# Reading a three-helix interface on a DUF4325 domain

The target was a DUF4325 domain-containing protein from Leuconostoc, and the binder was an 81-residue minibinder. The site posed a mixed chemical problem: greasy patches that want to be buried lay among acidic and basic side chains that want a partner. A binder had to cover the first without stranding the second. Every structure and every verdict below came from a model's computed view of the interface, not from a laboratory measurement.

Target sequence: MIVYVHDIVEDSFSPIFGKLLWQEVEKNGNVVRESEITLDFYGIDGFTTLFFNAMFIEIKEKYAKEQALKIIDKIIIKNIGDNDVKTFYRSQRGIKSKIDPENV

Starting binder sequence: NSPSGYTREEILQAGAAILKLLQDTLEYGDLTDAQRDAIEEAIELTRKYLRAHGIYDVDLVDLSKVDKAEIAKYIDVLLAQ

Here is the predicted structure of the unmutated complex.
């Protein structure tokens, strides 16, 4: 499935929009059954770790540990600037530590 | 067009609450150097965002309707990096 981030969120800072992004992903398809979940960032940049933390918390809170980790690993980021790539993976590292603290 | 139903005011109120909680974390938290750097970076970005939207003094912002427990979760992930 492909989700166009700029069609969903008003800005790249607010954790409110990070939460909204994942809620729209869940409306778009069945994330458990999907093989890949592509987030296309064309036309928007300057993301914060707070934005991505809010997105990842939606996953952590809805799914059990093993399923949450599988869903996170299906996320593909496209058309994203180098600094936003770093921010995304910093946030991903943080949420994985909260989900599975023994493997950090 | 905001399908979320959030107003600009609600978004900025959440940002102000984030800044205050980040500042409390920096002052009262028992932080590693890496955790401190992450918190300080988040403070600077949040302050810049708020100032760009006309908020210079977060103490004047009404936070009574902000879900502070939810915001704490976002910050807690910063500490786990």
């Amino acid at each position: 499935m492909i989700v166009y981030v700029h069609d969903i969120v008003e800005d790249s800072f607010s954790p409110i929009f990070g939460k909204l992004l994942w809620q729209e992903v869940e409306k778009n398809g069945n994330v458990v059954r999907e093989s890949e979940i592509t987030l296309d960032f064309y036309g928007i940049d300057g993301f914060t770790t707070l934005f991505f933390n809010a997105m990842f918390i939606e996953i952590k809170e809805k799914y059990a540990k093993e399923q949450a980790l599988k869903i996170i690993d299906k996320i593909i980021i496209k058309n994203i600037g180098d600094n936003d790539v770093k921010t995304f993976y910093r946030s991903q590292r943080g949420i994985k530590s909260k989900i599975d603290p023994e493997n950090v | 067009n905001s399908p979320s139903g959030y107003t600009r005011e609600e978004i900025l109120q959440a940002g102000a609450a984030i800044l205050k909680l980040l500042q409390d974390t920096l002052e009262y938290g028992d932080l590693t150097d890496a955790q401190r750097d992450a918190i300080e970076e988040a403070i600077e970005l949040t302050r810049k965002y708020l100032r760009a939207h006309g908020i210079y003094d977060v103490d004047l912002v009404d936070l009574s309707k902000v879900d502070k427990a939810e915001i704490a979760k976002y910050i807690d992930v910063l500490l786990a990096q």

On the target, the greasy surface included Phe13, Pro15, Ile16, Phe17, Leu20, Leu50, Ala54, Ile57 and Ile95. The charges around it included Asp7, Glu10, Asp11, Glu58, Glu61, Arg90 and Lys98. The starting binder met this surface with its N-terminal loop and three helices. The starting design was the first parent, and each trial was compared with the parent of the moment.

## The charged rim and the end of helix 3

Trial 1 made the mutation E41D in helix 2 of the binder. Given E41D, the model would have expected binding that was greatly diminished. Glu41 had formed a salt bridge with the target's Arg90, but the variant's pose was too uncertain for its new contacts to be read. Aspartate keeps the charge on a shorter side chain, so reach was probably the difficulty. The parent stayed as it was.

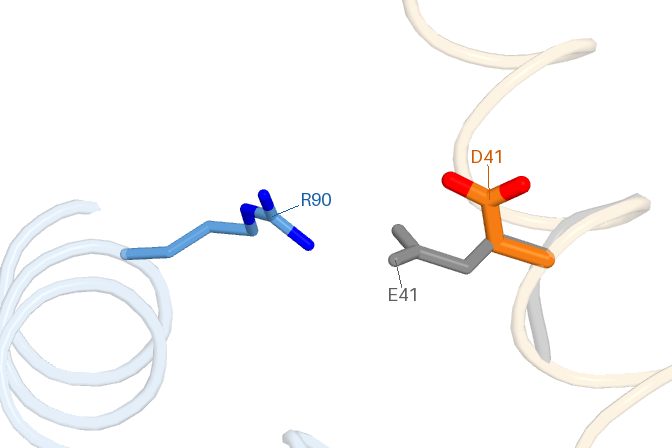
Close-up of E41D laid onto the earlier design's pose, with the old side chain gray, the new one orange and the target's Arg90 blue. In every panel, a dashed line is a polar contact in that particular model; a bond that most other predictions lack is treated as absent in the text.

Trial 2 turned to helix 3 with D76N. The binder bearing D76N was predicted to engage the target far less tightly than the parent did. Asp76 had paired with the target's Lys98; asparagine is similar in size but neutral, so the missing charge is the likely reason. The placement was again unreliable, and the parent was kept.

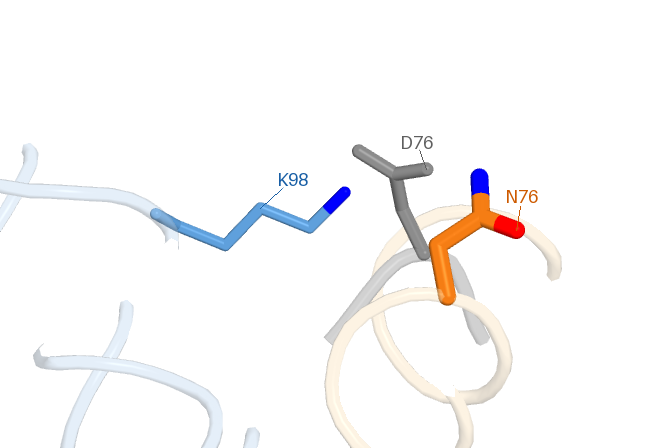
Close-up of D76N beside the target's Lys98.

Trial 3 made A80Q, near the end of helix 3. Its predicted affinity was sharply decreased relative to the parent. Ala80 had packed against the target's Gly94 and Lys98, while its backbone hydrogen-bonded to Ser97. Glutamine's extra bulk may not have fitted so close a contact, though no dependable pose showed where it went. The parent did not change.

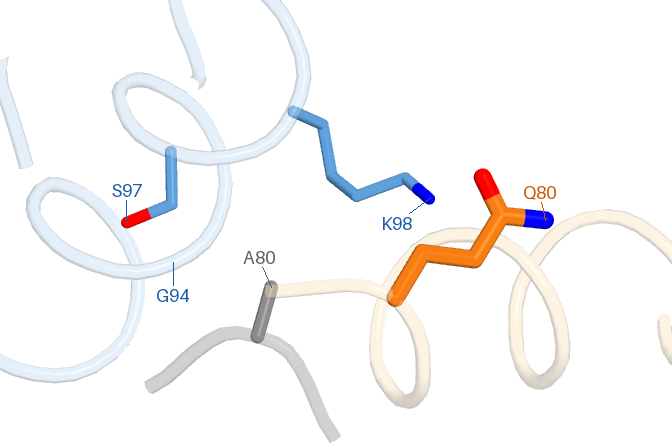
Close-up of A80Q laid onto the earlier design's pose, with the target's Gly94, Ser97 and Lys98.

Trial 4 returned to helix 2 with E41T. With E41T, the binder was predicted to hold the target much less firmly. Threonine is both shorter than glutamate and uncharged, so it could not have replaced the salt bridge to Arg90. The model offered no trustworthy pose, and the parent stood.

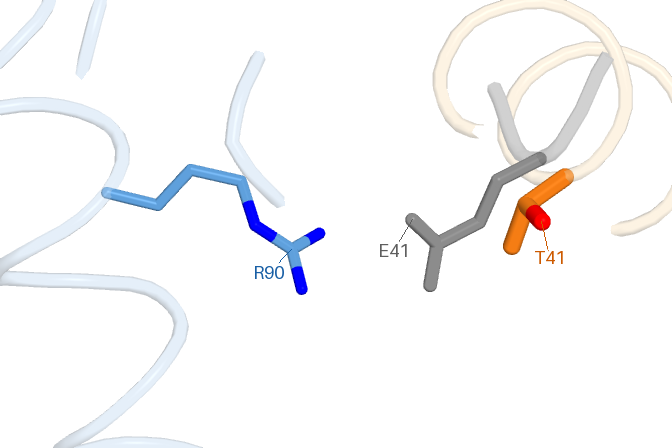
Close-up of E41T laid onto the earlier design's pose, with the target's Arg90.

Trial 5 made A80R in helix 3. Given A80R, the model would have expected binding that was greatly diminished. The alanine had sat snugly by Gly94 and Lys98, and arginine is far larger, so crowding is again the simplest inference. Its pose could not be relied on either. The parent remained in place.

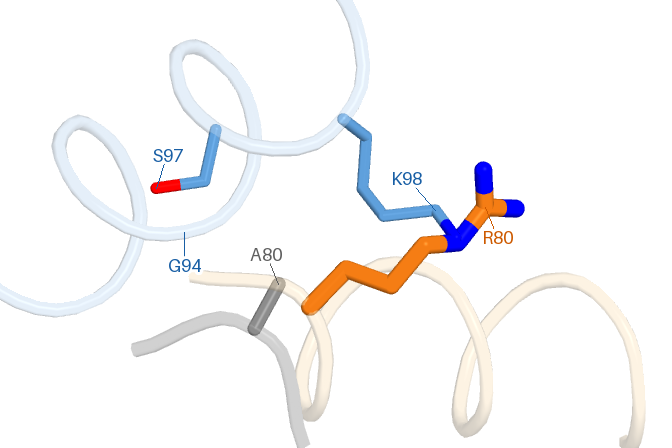
Close-up of A80R laid onto the earlier design's pose, with the target's Gly94, Ser97 and Lys98.

Trial 6 made D76A, also in helix 3. The binder bearing D76A was predicted to engage the target far less tightly than the parent did. Alanine cannot form the salt bridge that Asp76 had made with Lys98, which probably counted against it. With no settled pose to inspect, the parent was retained.

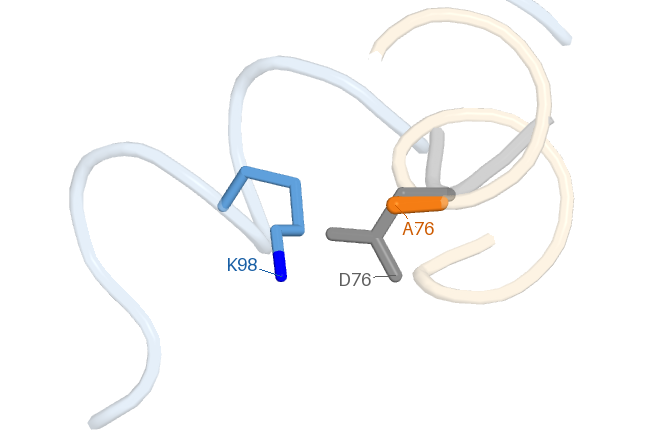
Close-up of D76A laid onto the earlier design's pose, with the target's Lys98.

Trial 7 made E41Y in helix 2. Its predicted affinity was sharply decreased relative to the parent. Where Glu41 had bridged to Arg90, Tyr41 kept no consistent contact with the target. Tyrosine is large but neutral, which suggests that size alone could not stand in for the negative charge. The parent was unchanged.

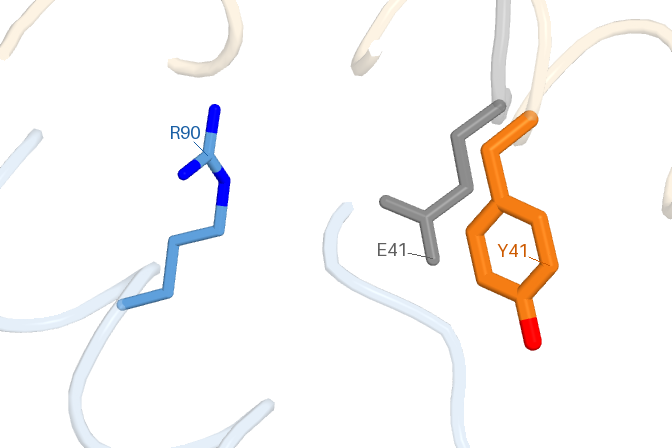
Close-up of E41Y and the target's Arg90.

## The tyrosines of helices 2 and 3

Trial 8 made Y49F in helix 2. With Y49F, the binder was predicted to hold the target much less firmly. Tyr49 had hydrogen-bonded to the target's Asp11 and packed on Asp11 and Phe13. Phenylalanine keeps the ring and drops only the hydroxyl, so the lost hydrogen bond is the likely cause. No reliable pose emerged, and the parent was kept.

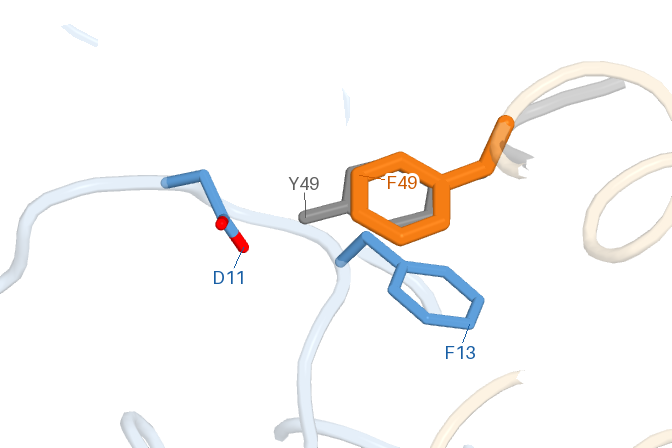
Close-up of Y49F laid onto the earlier design's pose, with the target's Asp11 and Phe13.

Trial 9 made Y74I in helix 3. Given Y74I, the model would have expected binding that was greatly diminished. Tyr74 had packed on the target's Pro15, Ala54 and Ile57, with its backbone hydrogen-bonded to Asn53. Isoleucine is greasy but smaller and not aromatic, so it probably filled the space less well. Its own contacts could not be read with confidence. The parent stayed.

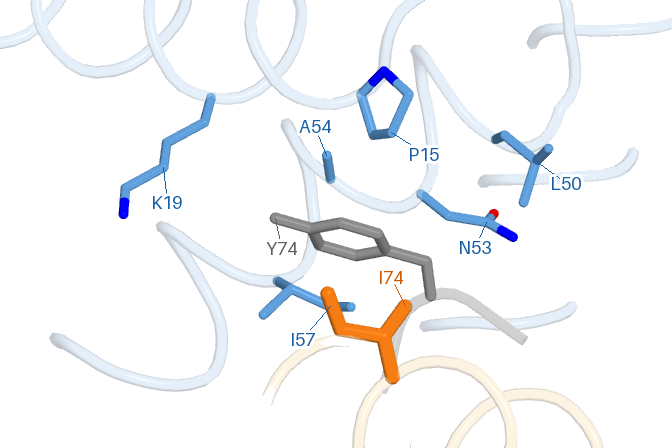
Close-up of Y74I laid onto the earlier design's pose, with the target's Pro15, Lys19, Leu50, Asn53, Ala54 and Ile57.

Trial 10 made Y49L in helix 2. The binder bearing Y49L was predicted to engage the target far less tightly than the parent did. Leucine has neither the hydroxyl that had served Asp11 nor the aromatic ring that had lain against Phe13, and either loss could have contributed. The pose was unsettled, and the parent was not replaced.

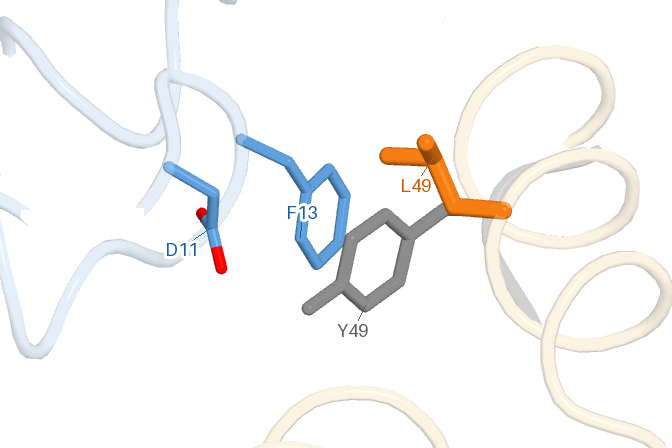
Close-up of Y49L laid onto the earlier design's pose, with the target's Asp11 and Phe13.

## Helices 1 and 2 around Leu50

Trial 11 made I18Q in helix 1. Its predicted affinity was increased relative to the parent. Ile18 had packed on the target's Pro15; Gln18 packed on Leu50 instead. Elsewhere, the binder's Ile11 gained packing on Ile16, while Asp76 lost its salt bridge with Lys98. Glutamine's longer side chain may have reached Leu50 more easily. I18Q was carried forward into the new parent.

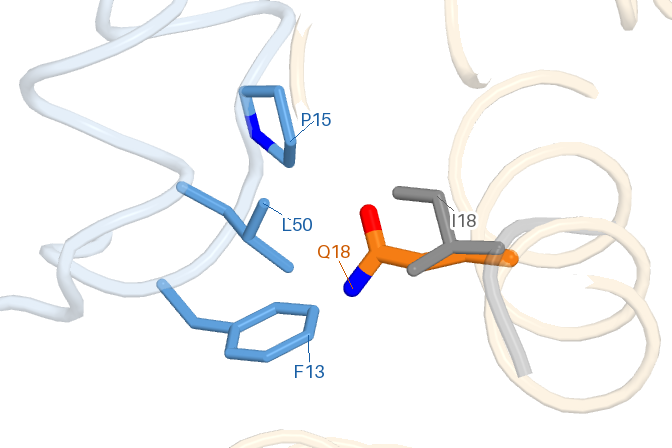
Close-up of I18Q with the target's Phe13, Pro15 and Leu50.

Trial 12 added A42Q in helix 2. With A42Q, the binder was predicted to hold the target much more firmly. Ala42 had only grazed the target's Leu50, whereas Gln42 packed against it. The longer side chain probably covered more of that greasy surface. The new parent carried I18Q and A42Q.

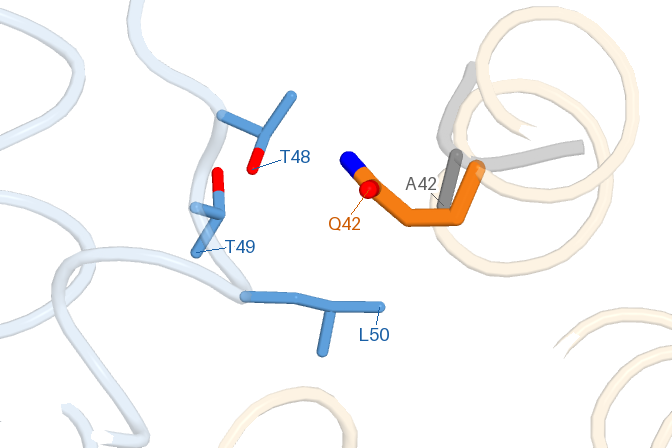
Close-up of A42Q with the target's Thr48, Thr49 and Leu50.

## The N-terminal loop

Trial 13 added P3K in the binder's N-terminal loop. Given P3K, the model would have expected binding that was improved. Pro3 had made no lasting contact with the target. The Lys3 side chain hydrogen-bonded to the backbone of His6 and packed on Asp7 and Ile8, a polar role that proline's side chain cannot play. The neighboring Ser4 also gained a hydrogen bond to Glu10 and packing on Phe17. The parent now held I18Q, A42Q and P3K.

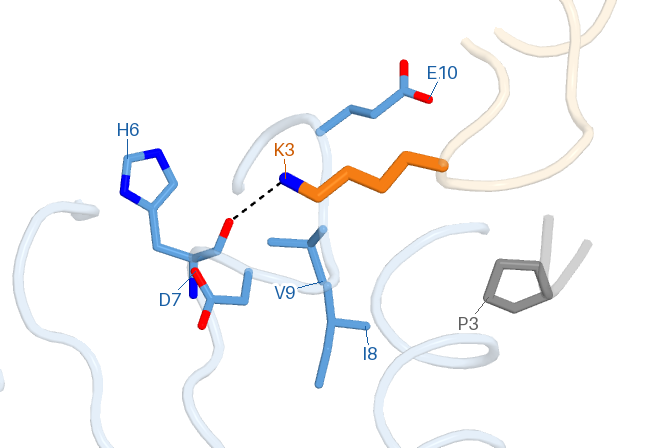
Close-up of P3K, the old binder laid onto the new pose, with the target's His6, Asp7, Ile8, Val9 and Glu10.

Trial 14 made S4W in the same loop. The binder bearing S4W was predicted to engage the target about as tightly as the parent did. Trp4 exchanged serine's hydrogen bond to Glu10 for one to the backbone of Ile8, and packed on Ile8, Phe17 and Leu20. The binder's Arg8 gained a salt bridge with Glu10, but Lys3 lost its hydrogen bond to His6. Gains and losses may have offset each other. The parent was kept.

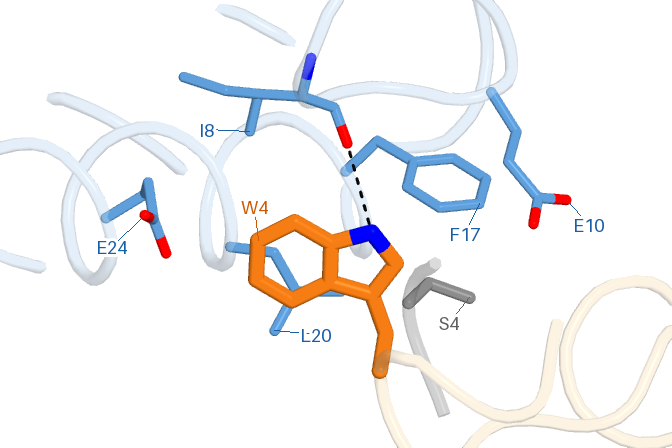
Close-up of S4W with the target's Ile8, Glu10, Phe17, Leu20 and Glu24.

## Helix 3 and the loop at Asp59

Trial 15 made D76A once more, now in the current parent. Its predicted affinity was roughly matched to that of the parent. Here Asp76 only skimmed Lys98, and Ala76 did the same, so there was probably little left to lose. Arg8 of the binder also gained a salt bridge with Glu10. The parent kept its aspartate.

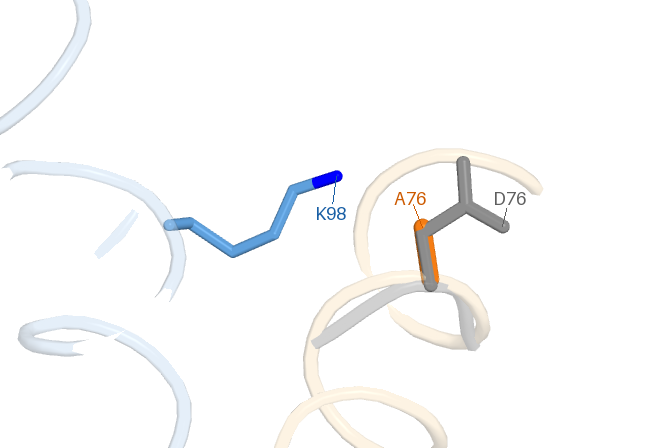
Close-up of D76A in the later parent, with the target's Lys98.

Trial 16 made D59N in a binder loop. With D59N, the binder was predicted to hold the target about as firmly as before. Neither Asp59 nor Asn59 had a stable contact with the target, so removing the charge there plausibly mattered little. The parent was unchanged.

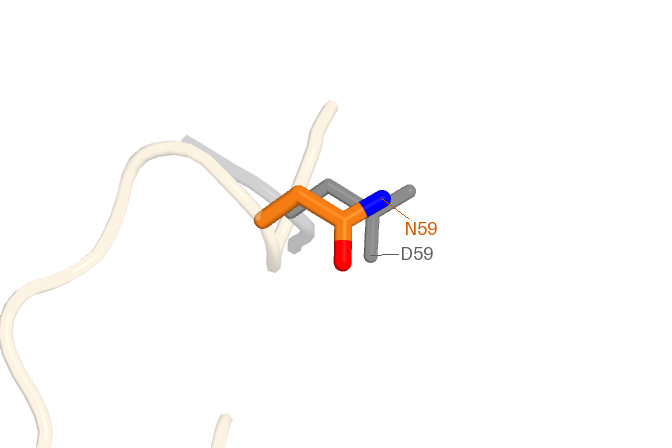
Close-up of D59N, with no target residue close enough to be drawn.

Trial 17 made V77F in helix 3. Given V77F, the model would have expected binding that was greatly diminished. Phe77 kept valine's packing on the target's Asn53, Ile57, Gly94 and Ile95 and added Lys98. Gln42 gained packing on Thr48 and hydrogen bonds to Thr49, while Gln18 lost its packing on Pro15. These contacts do not explain so large a predicted drop; the ring's bulk may have strained the fit. The parent stayed.

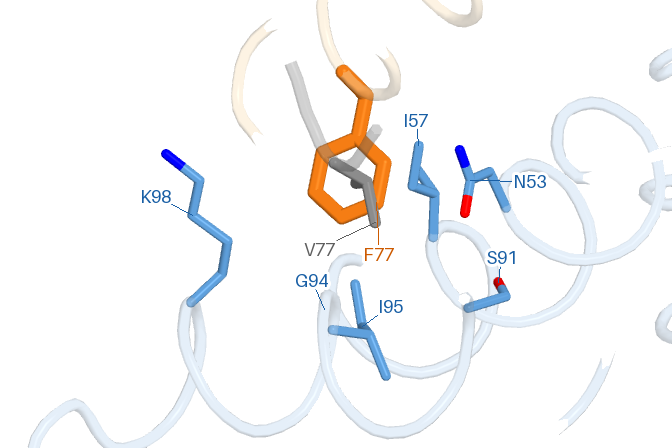
Close-up of V77F with the target's Asn53, Ile57, Ser91, Gly94, Ile95 and Lys98.

## The N-terminal loop revisited

Trial 18 made Y6K in the N-terminal loop. The binder bearing Y6K was predicted to engage the target about as tightly as the parent did. Both Tyr6 and Lys6 packed on the target's Ile16, perhaps because lysine's long chain is partly greasy. Arg8 gained salt bridges with Glu10 and Asp11, and Ile11 gained packing on Ile16, but the hydrogen bonds from Lys3 to His6 and from Ser4 to Glu10 disappeared. The parent was retained.

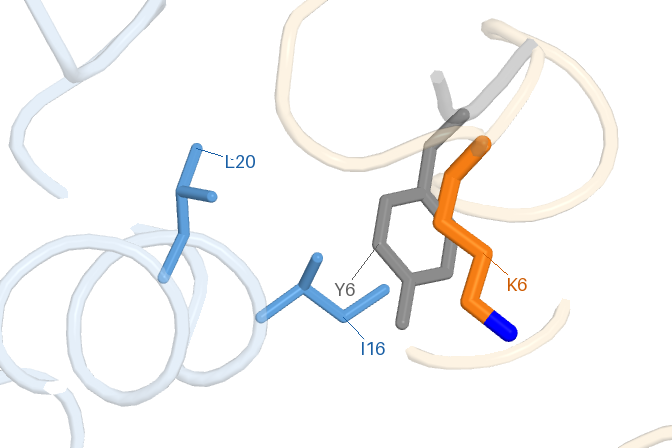
Close-up of Y6K with the target's Ile16 and Leu20.

Trial 19 made N1S at the binder's first residue. Its predicted affinity was about the same as the parent's. Asn1 had brushed Glu10, and Ser1 brushed Glu24 and Lys27 instead. Such slight contacts probably carried little weight. The parent was not replaced.

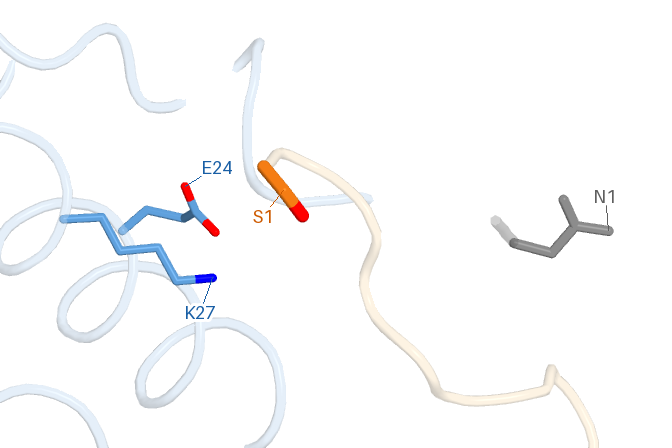
Close-up of N1S, the old binder laid onto the new pose, with the target's Glu24 and Lys27.

## The resulting interface

The best design overall combined I18Q, A42Q and P3K, and it was predicted to bind far better than the starting design.

Final binder sequence: NSKSGYTREEILQAGAAQLKLLQDTLEYGDLTDAQRDAIEEQIELTRKYLRAHGIYDVDLVDLSKVDKAEIAKYIDVLLAQ

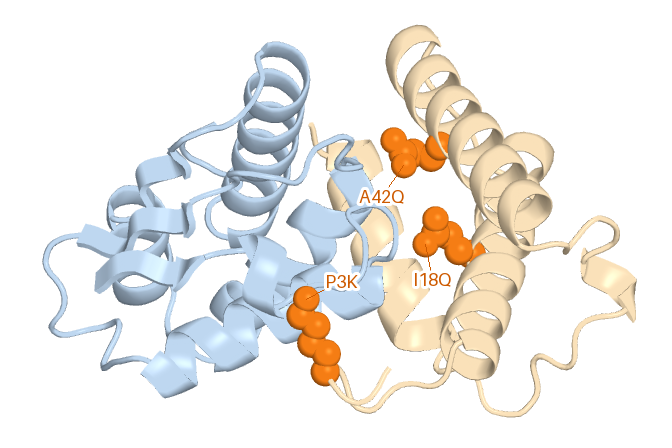
The whole final complex, target pale blue and binder pale orange, with side chains that differ from the start shown as orange spheres.

## What this target wants from a binder

The predictions favored a long, negatively charged side chain at binder position 41, facing Arg90: aspartate, threonine and tyrosine all fared much worse than glutamate. At position 49 they favored tyrosine, whose hydroxyl served Asp11 and whose ring covered Phe13. Tyrosine was also preferred to isoleucine at position 74, against Pro15, Ala54 and Ile57.

Close to Gly94, small side chains did best. Alanine at position 80 outperformed glutamine and arginine, and valine at 77 outperformed phenylalanine, although the contacts left that last result largely unexplained.

Around Leu50, glutamine was favored at positions 18 and 42, which suggests that a long polar side chain can cover a greasy patch usefully. Lysine at position 3 was favored beside His6, Asp7 and Ile8, though the accompanying changes at Ser4 may share the credit.

Position 76 depended on context. Losing its charge looked costly in the starting design, where it bridged to Lys98, but nearly neutral once that bridge had gone. Positions 1, 4, 6 and 59 tolerated the single substitutions tried there. The predictions therefore advise against shortening or neutralizing position 41, stripping the tyrosines at 49 and 74, or adding bulk at 77 and 80.